Sequence edits to a nanobody against a Pseudomonas phage tail assembly chaperone-like protein

The target is a phage tail assembly chaperone-like domain-containing protein from Pseudomonas; the sequence shown may be one domain of it. The binder is a nanobody of 117 residues. Every structure, contact and outcome described here comes from a structure prediction model, not from an experiment, so whether any design binds is unknown.

Target sequence: MFAKWIEEDGRFAFELTDNGGIEISDDEHAALFEPHQMVKIIGRGVDGRPELQDPPQPTADELAAIERTWRDNQLSLTDGVVTRHRDELEDGSETTLTATQYAELQTYRRVLRGWPESGEFPLKEHRPVAPSWLAIQSQ

Starting nanobody sequence: QVQLVESGGGLVQPGGSLRLSCAASRSLSDFAMVGWYRQAPGKERESVASHVAGGKIFYADSVKGRFTISRDNAKNTVYLQMNSLKPEDTAVYYCTTLRYGYIELSWGQGTQVTVSS

Backbone model:
Amino acid sequence: MFAKWIEEDGRFAFELTDNGGIEISDDEHAALFEPHQMVKIIGRGVDGRPELQDPPQPTADELAAIERTWRDNQLSLTDGVVTRHRDELEDGSETTLTATQYAELQTYRRVLRGWPESGEFPLKEHRPVAPSWLAIQSQ
Amino acid sequence: QVQLVESGGGLVQPGGSLRLSCAASRSLSDFAMVGWYRQAPGKERESVASHVAGGKIFYADSVKGRFTISRDNAKNTVYLQMNSLKPEDTAVYYCTTLRYGYIELSWGQGTQVTVSS
């Protein structure tokens, strides 16, 4: 089996006949294509031979930046809800939110402001959870 | 699934410049992050530049001041402007995105950049 690096494609081409690539054993070839519990990529080793490599993950700083941007967006999306409630109270009008709902919103926004200091930050699965009645959602 | 198609790679002399492009099959507004990785022979894939949507831009120390990531939302295209290229910049360059709601990066097929006399 012959493994030739294709510069234009950034990958190996595998052929049974000599293609100008590096000769690899049948066992080496089979190992590159075995099913894996984690996604693996076929990369170029220090010797130019094909090898399985772990795909990179976002860095801790990138994940933190994503979570801060999400938090800021959640605050921005809820600013109007707060303003509307306060305007309704000032006007003496019946409010769109109940007092309980508004208190839940205030709690959510407080937890949002503290998200970067949480011990679970920046784990996406531990994001503050919006009240179920709140009709806004950003990704 | 996201399809990412890189272009603009090639052979260039030291000190030269290249601009890489990455056309995405989805609106760039669907991505929490876009970026560029590279892989030289025998090395792990490494982040080169990334741009968190509405947020920070990150560069590897080895490329700061020489490379610039940018985007054109109307064309769904991410760019990497590479200036003052050095032989150690020789690698396959991959476009990456992180879609909102996902934990794994999406990858292009890569484009070869070769810097040599």

Residues are numbered sequentially along each chain. The site on the target centers on a helix bearing D61, E62, A65, I66, T69 and W70, which offers acidic groups beside a nonpolar patch. Next to it lies a proline-rich loop, P56 to P58, with strand residues such as I41 and Q53 close by and K124, R127 and Q139 on further loops. In the starting design, binder residues M33, V52 and F58 lie against the helix, and S50 hydrogen-bonds to E62. L105 meets P58, Y100 meets Q139, and framework residues Y37, R45 and W107 contact P56. Each design below is compared with the incumbent, the best design so far.

1. The first design carries two edits, F58Y in CDR2 and Y100F in CDR3, and ranks far lower than the incumbent. In the incumbent, F58 contacts D61, E62 and A65 of the target, while Y100 contacts Q139. Neither new side chain is placed reliably by the model. One edit adds a hydroxyl and the other removes one, so a polarity mismatch is possible at either position, and the pair cannot be separated. The incumbent stays.

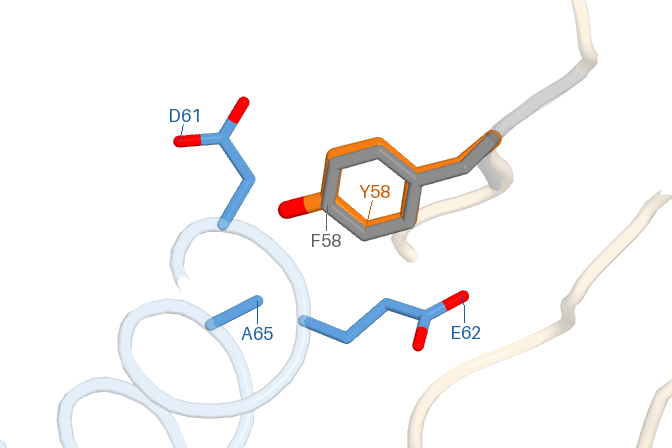
Close-up of F58Y laid onto the earlier design's pose, with the old side chain gray, the new one orange and target residues D61, E62 and A65 blue. The close-ups each come from a single predicted structure, whose polar contacts are dashed; a bond that most other predictions lack is treated as absent in the text.

2. Edits M33F in CDR1 and R99E in CDR3 are together predicted to be deleterious. M33 rests against P58, E62 and I66, whereas R99 has no steady partner on the target. The model gives no dependable position for either replacement. Phenylalanine is stiffer than methionine and may fit this mixed surface less well, but the charge reversal at 99 could also contribute. The incumbent is kept.

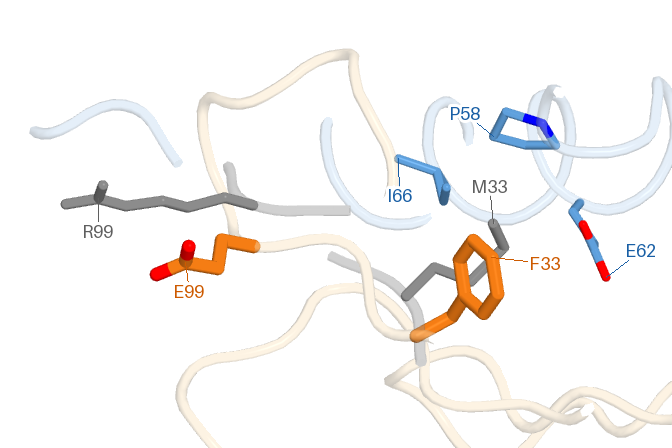
Close-up of M33F and R99E, with target residues P58, E62 and I66.

3. Edit S50A, in CDR2, is expected to reduce affinity. S50 hydrogen-bonds to the target's E62, and alanine has no hydroxyl with which to do so. Losing that polar partner for an acidic residue probably explains the result, although the new side chain's contacts are not resolved with confidence. Serine remains in the incumbent.

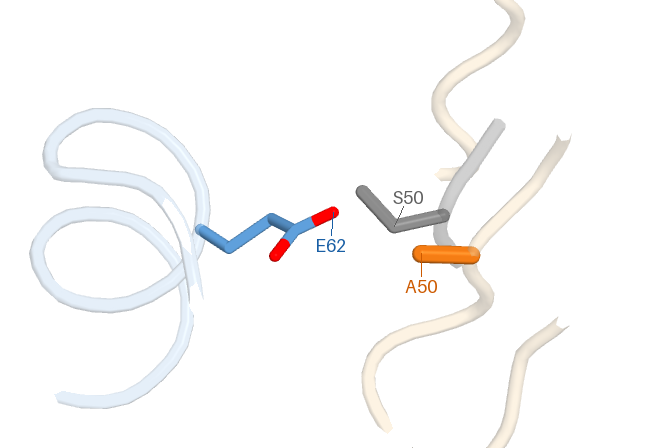
Close-up of S50A, with target residue E62.

4. Edits A32L in CDR1 and L105F in CDR3 give a design that ranks far lower. A32 only grazes I66 on the target helix, and L105 sits against P58. Both replacements are larger, so crowding is a possible cause, but the model settles on no clear arrangement for either and the contacts cannot say which edit is responsible. The incumbent is unchanged.

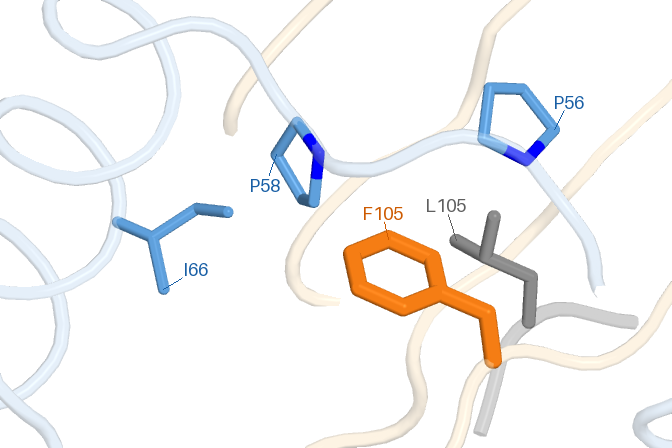
Close-up of L105F, with target residues P56, P58 and I66.

5. Edits I103L and L105F, both in CDR3, are together predicted to be beneficial, and this design becomes the new incumbent. F105 now covers P56, Q57 and P58, where L105 reached only P58. L103 adds a light touch on P58 to the one on Q57, while R45 gives up its contact with I41. A broad aromatic ring suits a proline-rich surface, which likely favors F105, though the two edits are not tested apart.

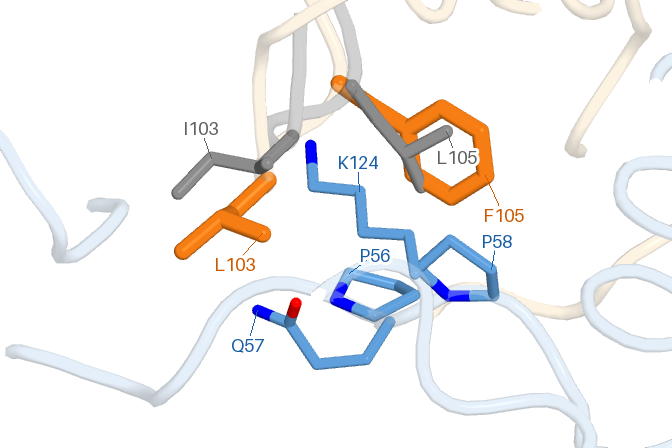
Close-up of I103L and L105F, with target residues P56, Q57, P58 and K124.

6. Edits V52I and F58W in CDR2, with Y102R in CDR3, have a strongly negative predicted effect. V52 lies on A65 and I66, F58 spans D61, E62 and A65, and Y102 has no steady target contact. None of the three new side chains is positioned convincingly. Two of them add bulk against the helix, which may be more than the space allows, but no single edit can be blamed. The incumbent holds.

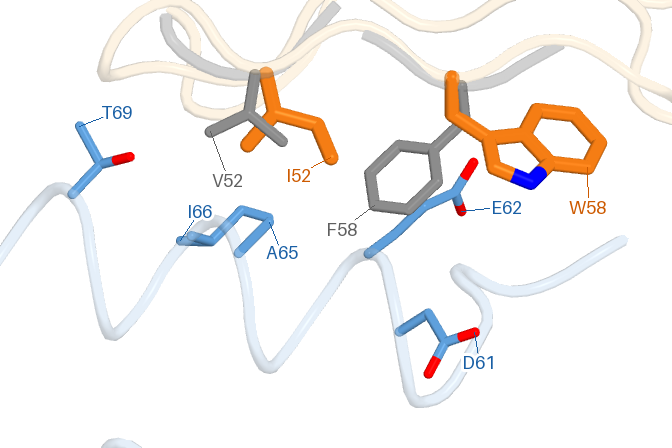
Close-up of V52I and F58W laid onto the earlier design's pose, with target residues D61, E62, A65, I66 and T69.

7. Edits A53L and K56R, both in CDR2, are predicted to be about neutral. A53 lightly meets T69 and K56 lightly meets A65, and their replacements do the same. K56R also preserves the positive charge, so little changes at the interface. The incumbent is retained.

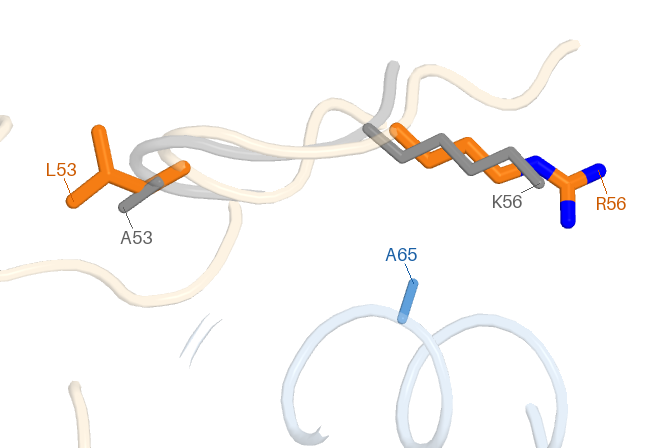
Close-up of A53L and K56R, with target residue A65.

8. Edits V52E in CDR2 and E104P in CDR3 sharply decrease predicted affinity. V52 makes nonpolar contact with A65 and I66, while E104 has slight contact with V39 and Q57. The model is unsure of both new side chains. A negative charge at 52 is probably ill suited to that nonpolar patch, especially with the acidic E62 nearby, but the proline may also do harm. Neither edit is carried forward.

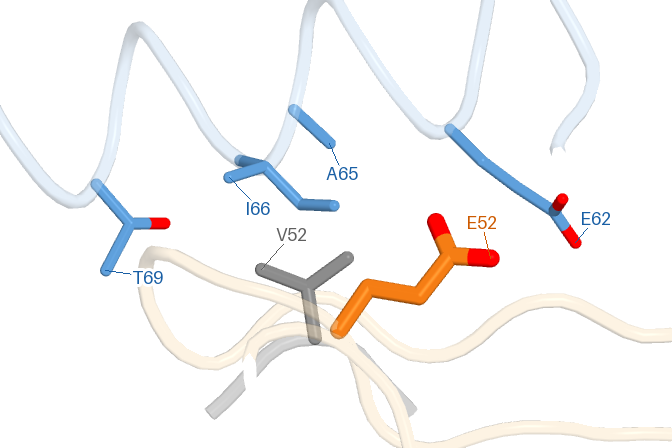
Close-up of V52E laid onto the earlier design's pose, with target residues E62, A65, I66 and T69.

9. Edits G55I and K56A, neighbors in CDR2, produce a design that ranks far lower. G55 makes a minor contact with T69, and K56 another with A65. Where the new side chains settle is uncertain. Replacing glycine with a bulky residue may strain or crowd the loop, yet the loss of the lysine charge cannot be excluded. The incumbent remains.

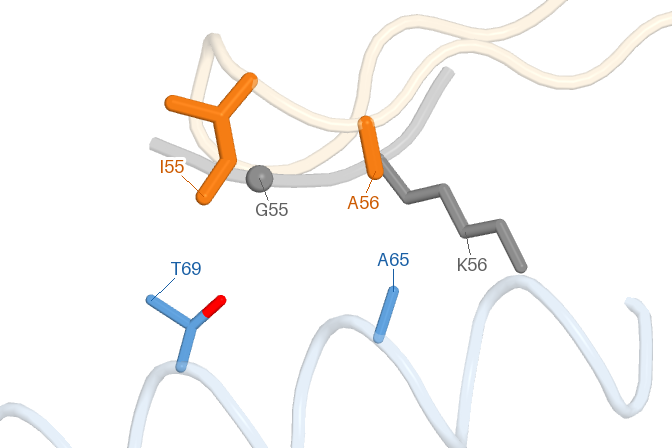
Close-up of G55I and K56A, with target residues A65 and T69.

10. Edit F58L, in CDR2, is expected to enhance affinity, and the design takes over as incumbent. L58 keeps the contacts with D61 and E62 but gives up A65. Elsewhere, binder residues Y37 and S47 each gain a hydrogen bond to E62, and M33 loses P58. The smaller leucine probably leaves room for these polar groups to approach the acidic residue.

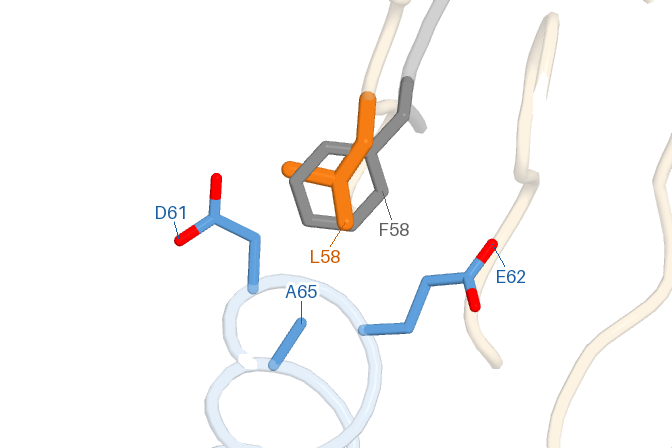
Close-up of F58L, with target residues D61, E62 and A65.

11. Edits Y100F and F105Y, both in CDR3, leave the design ranked far lower. F100 still contacts Q139, and Y105 still covers Q57 and P58 while adding a hydrogen bond to E62. Y37 no longer lies against E62. These contacts do not account for so large a drop, and the edits are not separated. The incumbent stands.

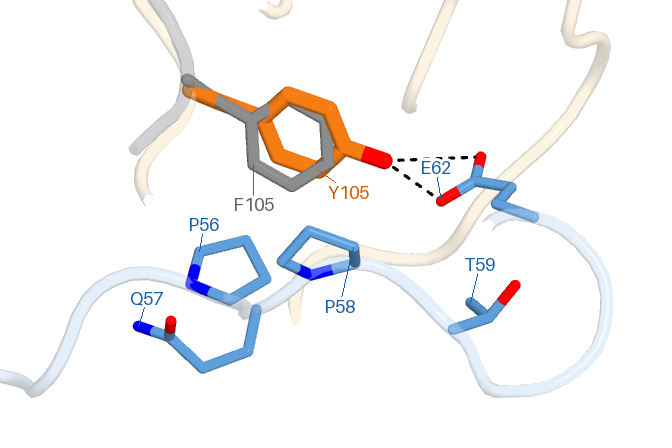
Close-up of F105Y, with target residues P56, Q57, P58, T59 and E62.

12. Edit Y100I, in CDR3, decreases predicted affinity. Y100 sits firmly against Q139, whereas I100 makes only slight contact there. The backbone hydrogen bond from A53 to T69 also disappears. Isoleucine lacks both the aromatic ring and the hydroxyl of tyrosine, which plausibly weakens this side of the interface. Tyrosine is kept.

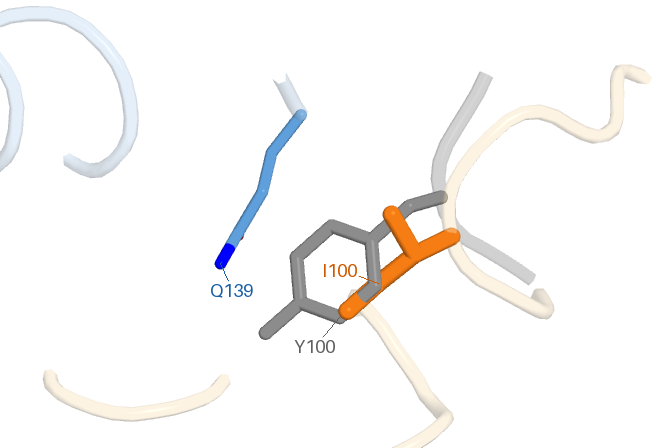
Close-up of Y100I, with target residue Q139.

13. Edits G54S and L58F, both in CDR2, have a strongly negative predicted effect. S54 gains a hydrogen bond and closer contact with T69, F58 recovers A65, and the backbone of G101 hydrogen-bonds to K124. Against this, Y37 and S47 lose their hydrogen bonds to E62. The bulkier ring at 58 may displace them, though the serine at 54 could also matter. The incumbent is not replaced.

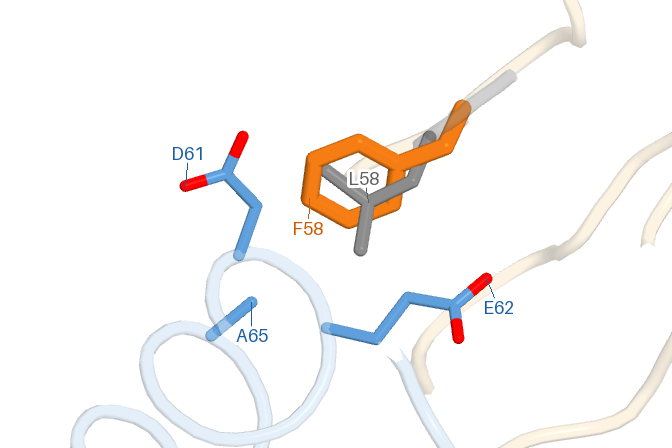
Close-up of L58F, with target residues D61, E62 and A65.

14. Edit M33N, in CDR1, is predicted to be strongly deleterious. In the incumbent, M33 lies against E62, with I66 nearby. The model finds no settled place for N33. A short polar amide probably cannot replace the nonpolar contact that methionine provides, and methionine stays.

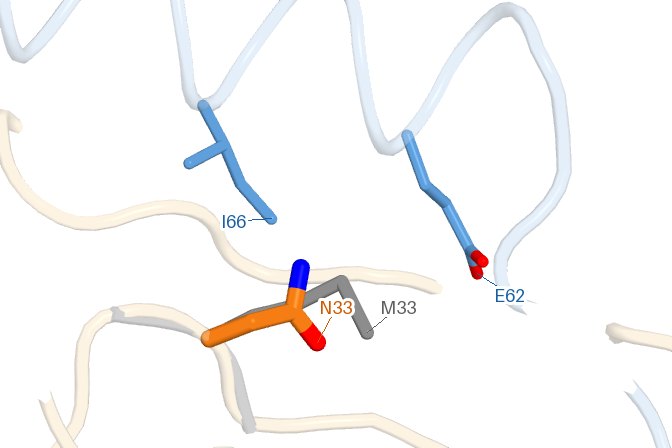
Close-up of M33N laid onto the earlier design's pose, with target residues E62 and I66.

15. Edits G54S and L58F in CDR2, now with L103T in CDR3, yield a design that ranks far lower. S54 again hydrogen-bonds to T69 and F58 again reaches A65. T103 touches Q57 and P58 lightly, where L103 touched P58 and L63. M33 regains P58 and Y94 bonds to the backbone of G10, but Y37 loses E62 and Q39 loses its hydrogen bond to Q53. The lost polar contacts may outweigh the gains, with no edit isolated. The incumbent persists.

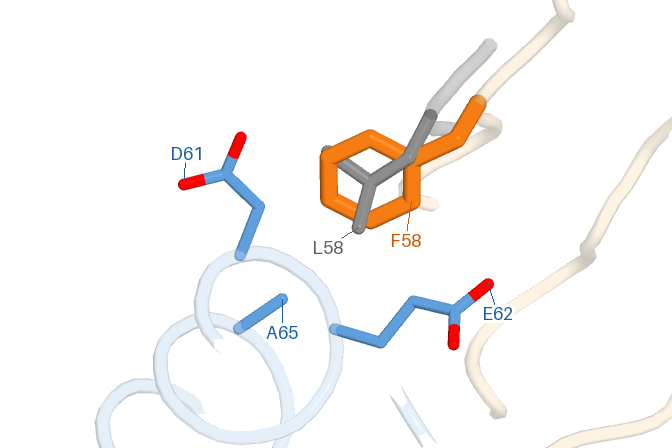
Close-up of L58F, with target residues D61, E62 and A65.

16. Edit M33F, in CDR1, is tested alone and ranks far lower. M33's contact with E62 is not replaced by any reliably modelled one. Since phenylalanine is also nonpolar, the flexible shape of methionine probably matters here as well as its polarity. The incumbent keeps M33.

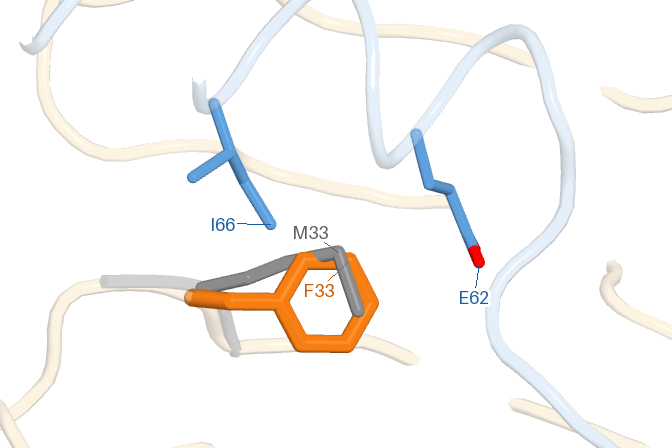
Close-up of M33F laid onto the earlier design's pose, with target residues E62 and I66.

17. Edits A53S and G54F in CDR2, with L103V in CDR3, are expected to reduce affinity. F54, despite its size, meets T69 no more than glycine did, and V103 makes only light contact with Q57 and P58. V52 gains T69, but the backbone hydrogen bond from A53 to T69 is lost, as are contacts from P41 and G42 to R44 and from K56 to A65. The added bulk at 54 apparently buys little, though the three edits are not separated. None is adopted.

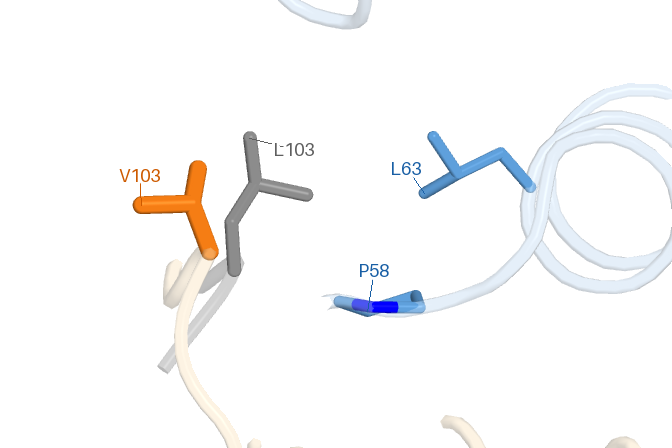
Close-up of L103V, with target residues P58 and L63.

18. Edits A32V in CDR1, V52M in CDR2 and G101Y in CDR3 together have a positive predicted effect, and the design becomes the incumbent. V32 and M52 both extend onto T69 while holding I66, and M52 keeps A65. Y101 lightly touches K124, R127 and Q139. Y100 leaves Q139 for W70 and N73, and its backbone hydrogen-bonds to R127. Larger nonpolar side chains probably cover the helix better, but the credit belongs to the set.

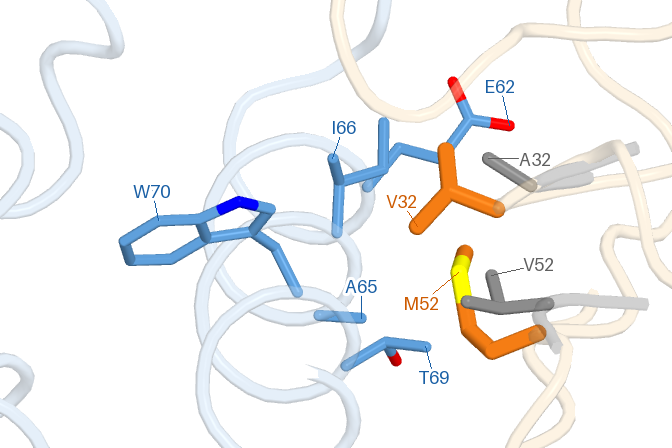
Close-up of A32V and V52M, with target residues E62, A65, I66, T69 and W70.

This is the best design overall, and it ranks far higher than the starting one. It carries A32V, V52M, F58L, G101Y, I103L and L105F.

Final nanobody sequence: QVQLVESGGGLVQPGGSLRLSCAASRSLSDFVMVGWYRQAPGKERESVASHMAGGKILYADSVKGRFTISRDNAKNTVYLQMNSLKPEDTAVYYCTTLRYYYLEFSWGQGTQVTVSS

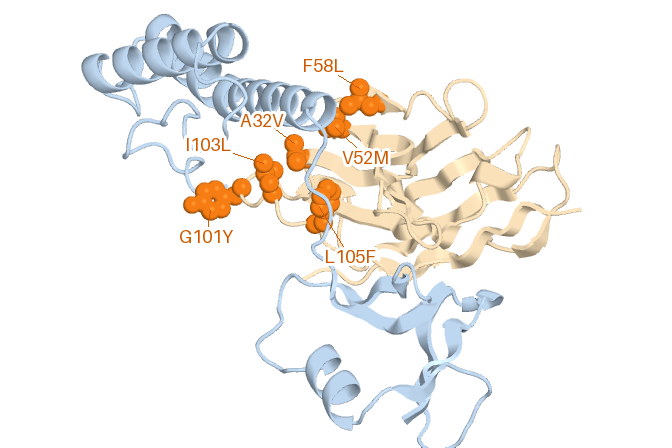
The whole final complex, with the target pale blue, the binder pale orange and the side chains that differ from the start shown as orange spheres.

What this target wants, as far as the predictions show, is a nonpolar surface against its helix, with polar groups gathered around E62. At binder position 33 they favor methionine: asparagine and phenylalanine each rank far lower alone. Position 50 needs a hydroxyl for E62, since alanine ranks lower. At 58, leucine is favored over phenylalanine, and designs with tyrosine or tryptophan there also fall, though always alongside other edits.

Position 105 appears to suit phenylalanine against the prolines, with leucine at 103; that pair succeeds together, while L105F beside A32L does not. Position 100 favors tyrosine over isoleucine, and phenylalanine there appears only in failing pairs. Valine at 32 and methionine at 52 are favored as part of a set that includes Y101, so their separate worth is unknown.

The predictions advise against a polar residue at 33 and against losing the hydroxyl at 50. With less certainty, they also caution against acid at 52, large aromatic rings at 58 and substitutions of the glycines at 54 and 55. New contacts alone are a poor guide: several designs gain hydrogen bonds and still rank far lower.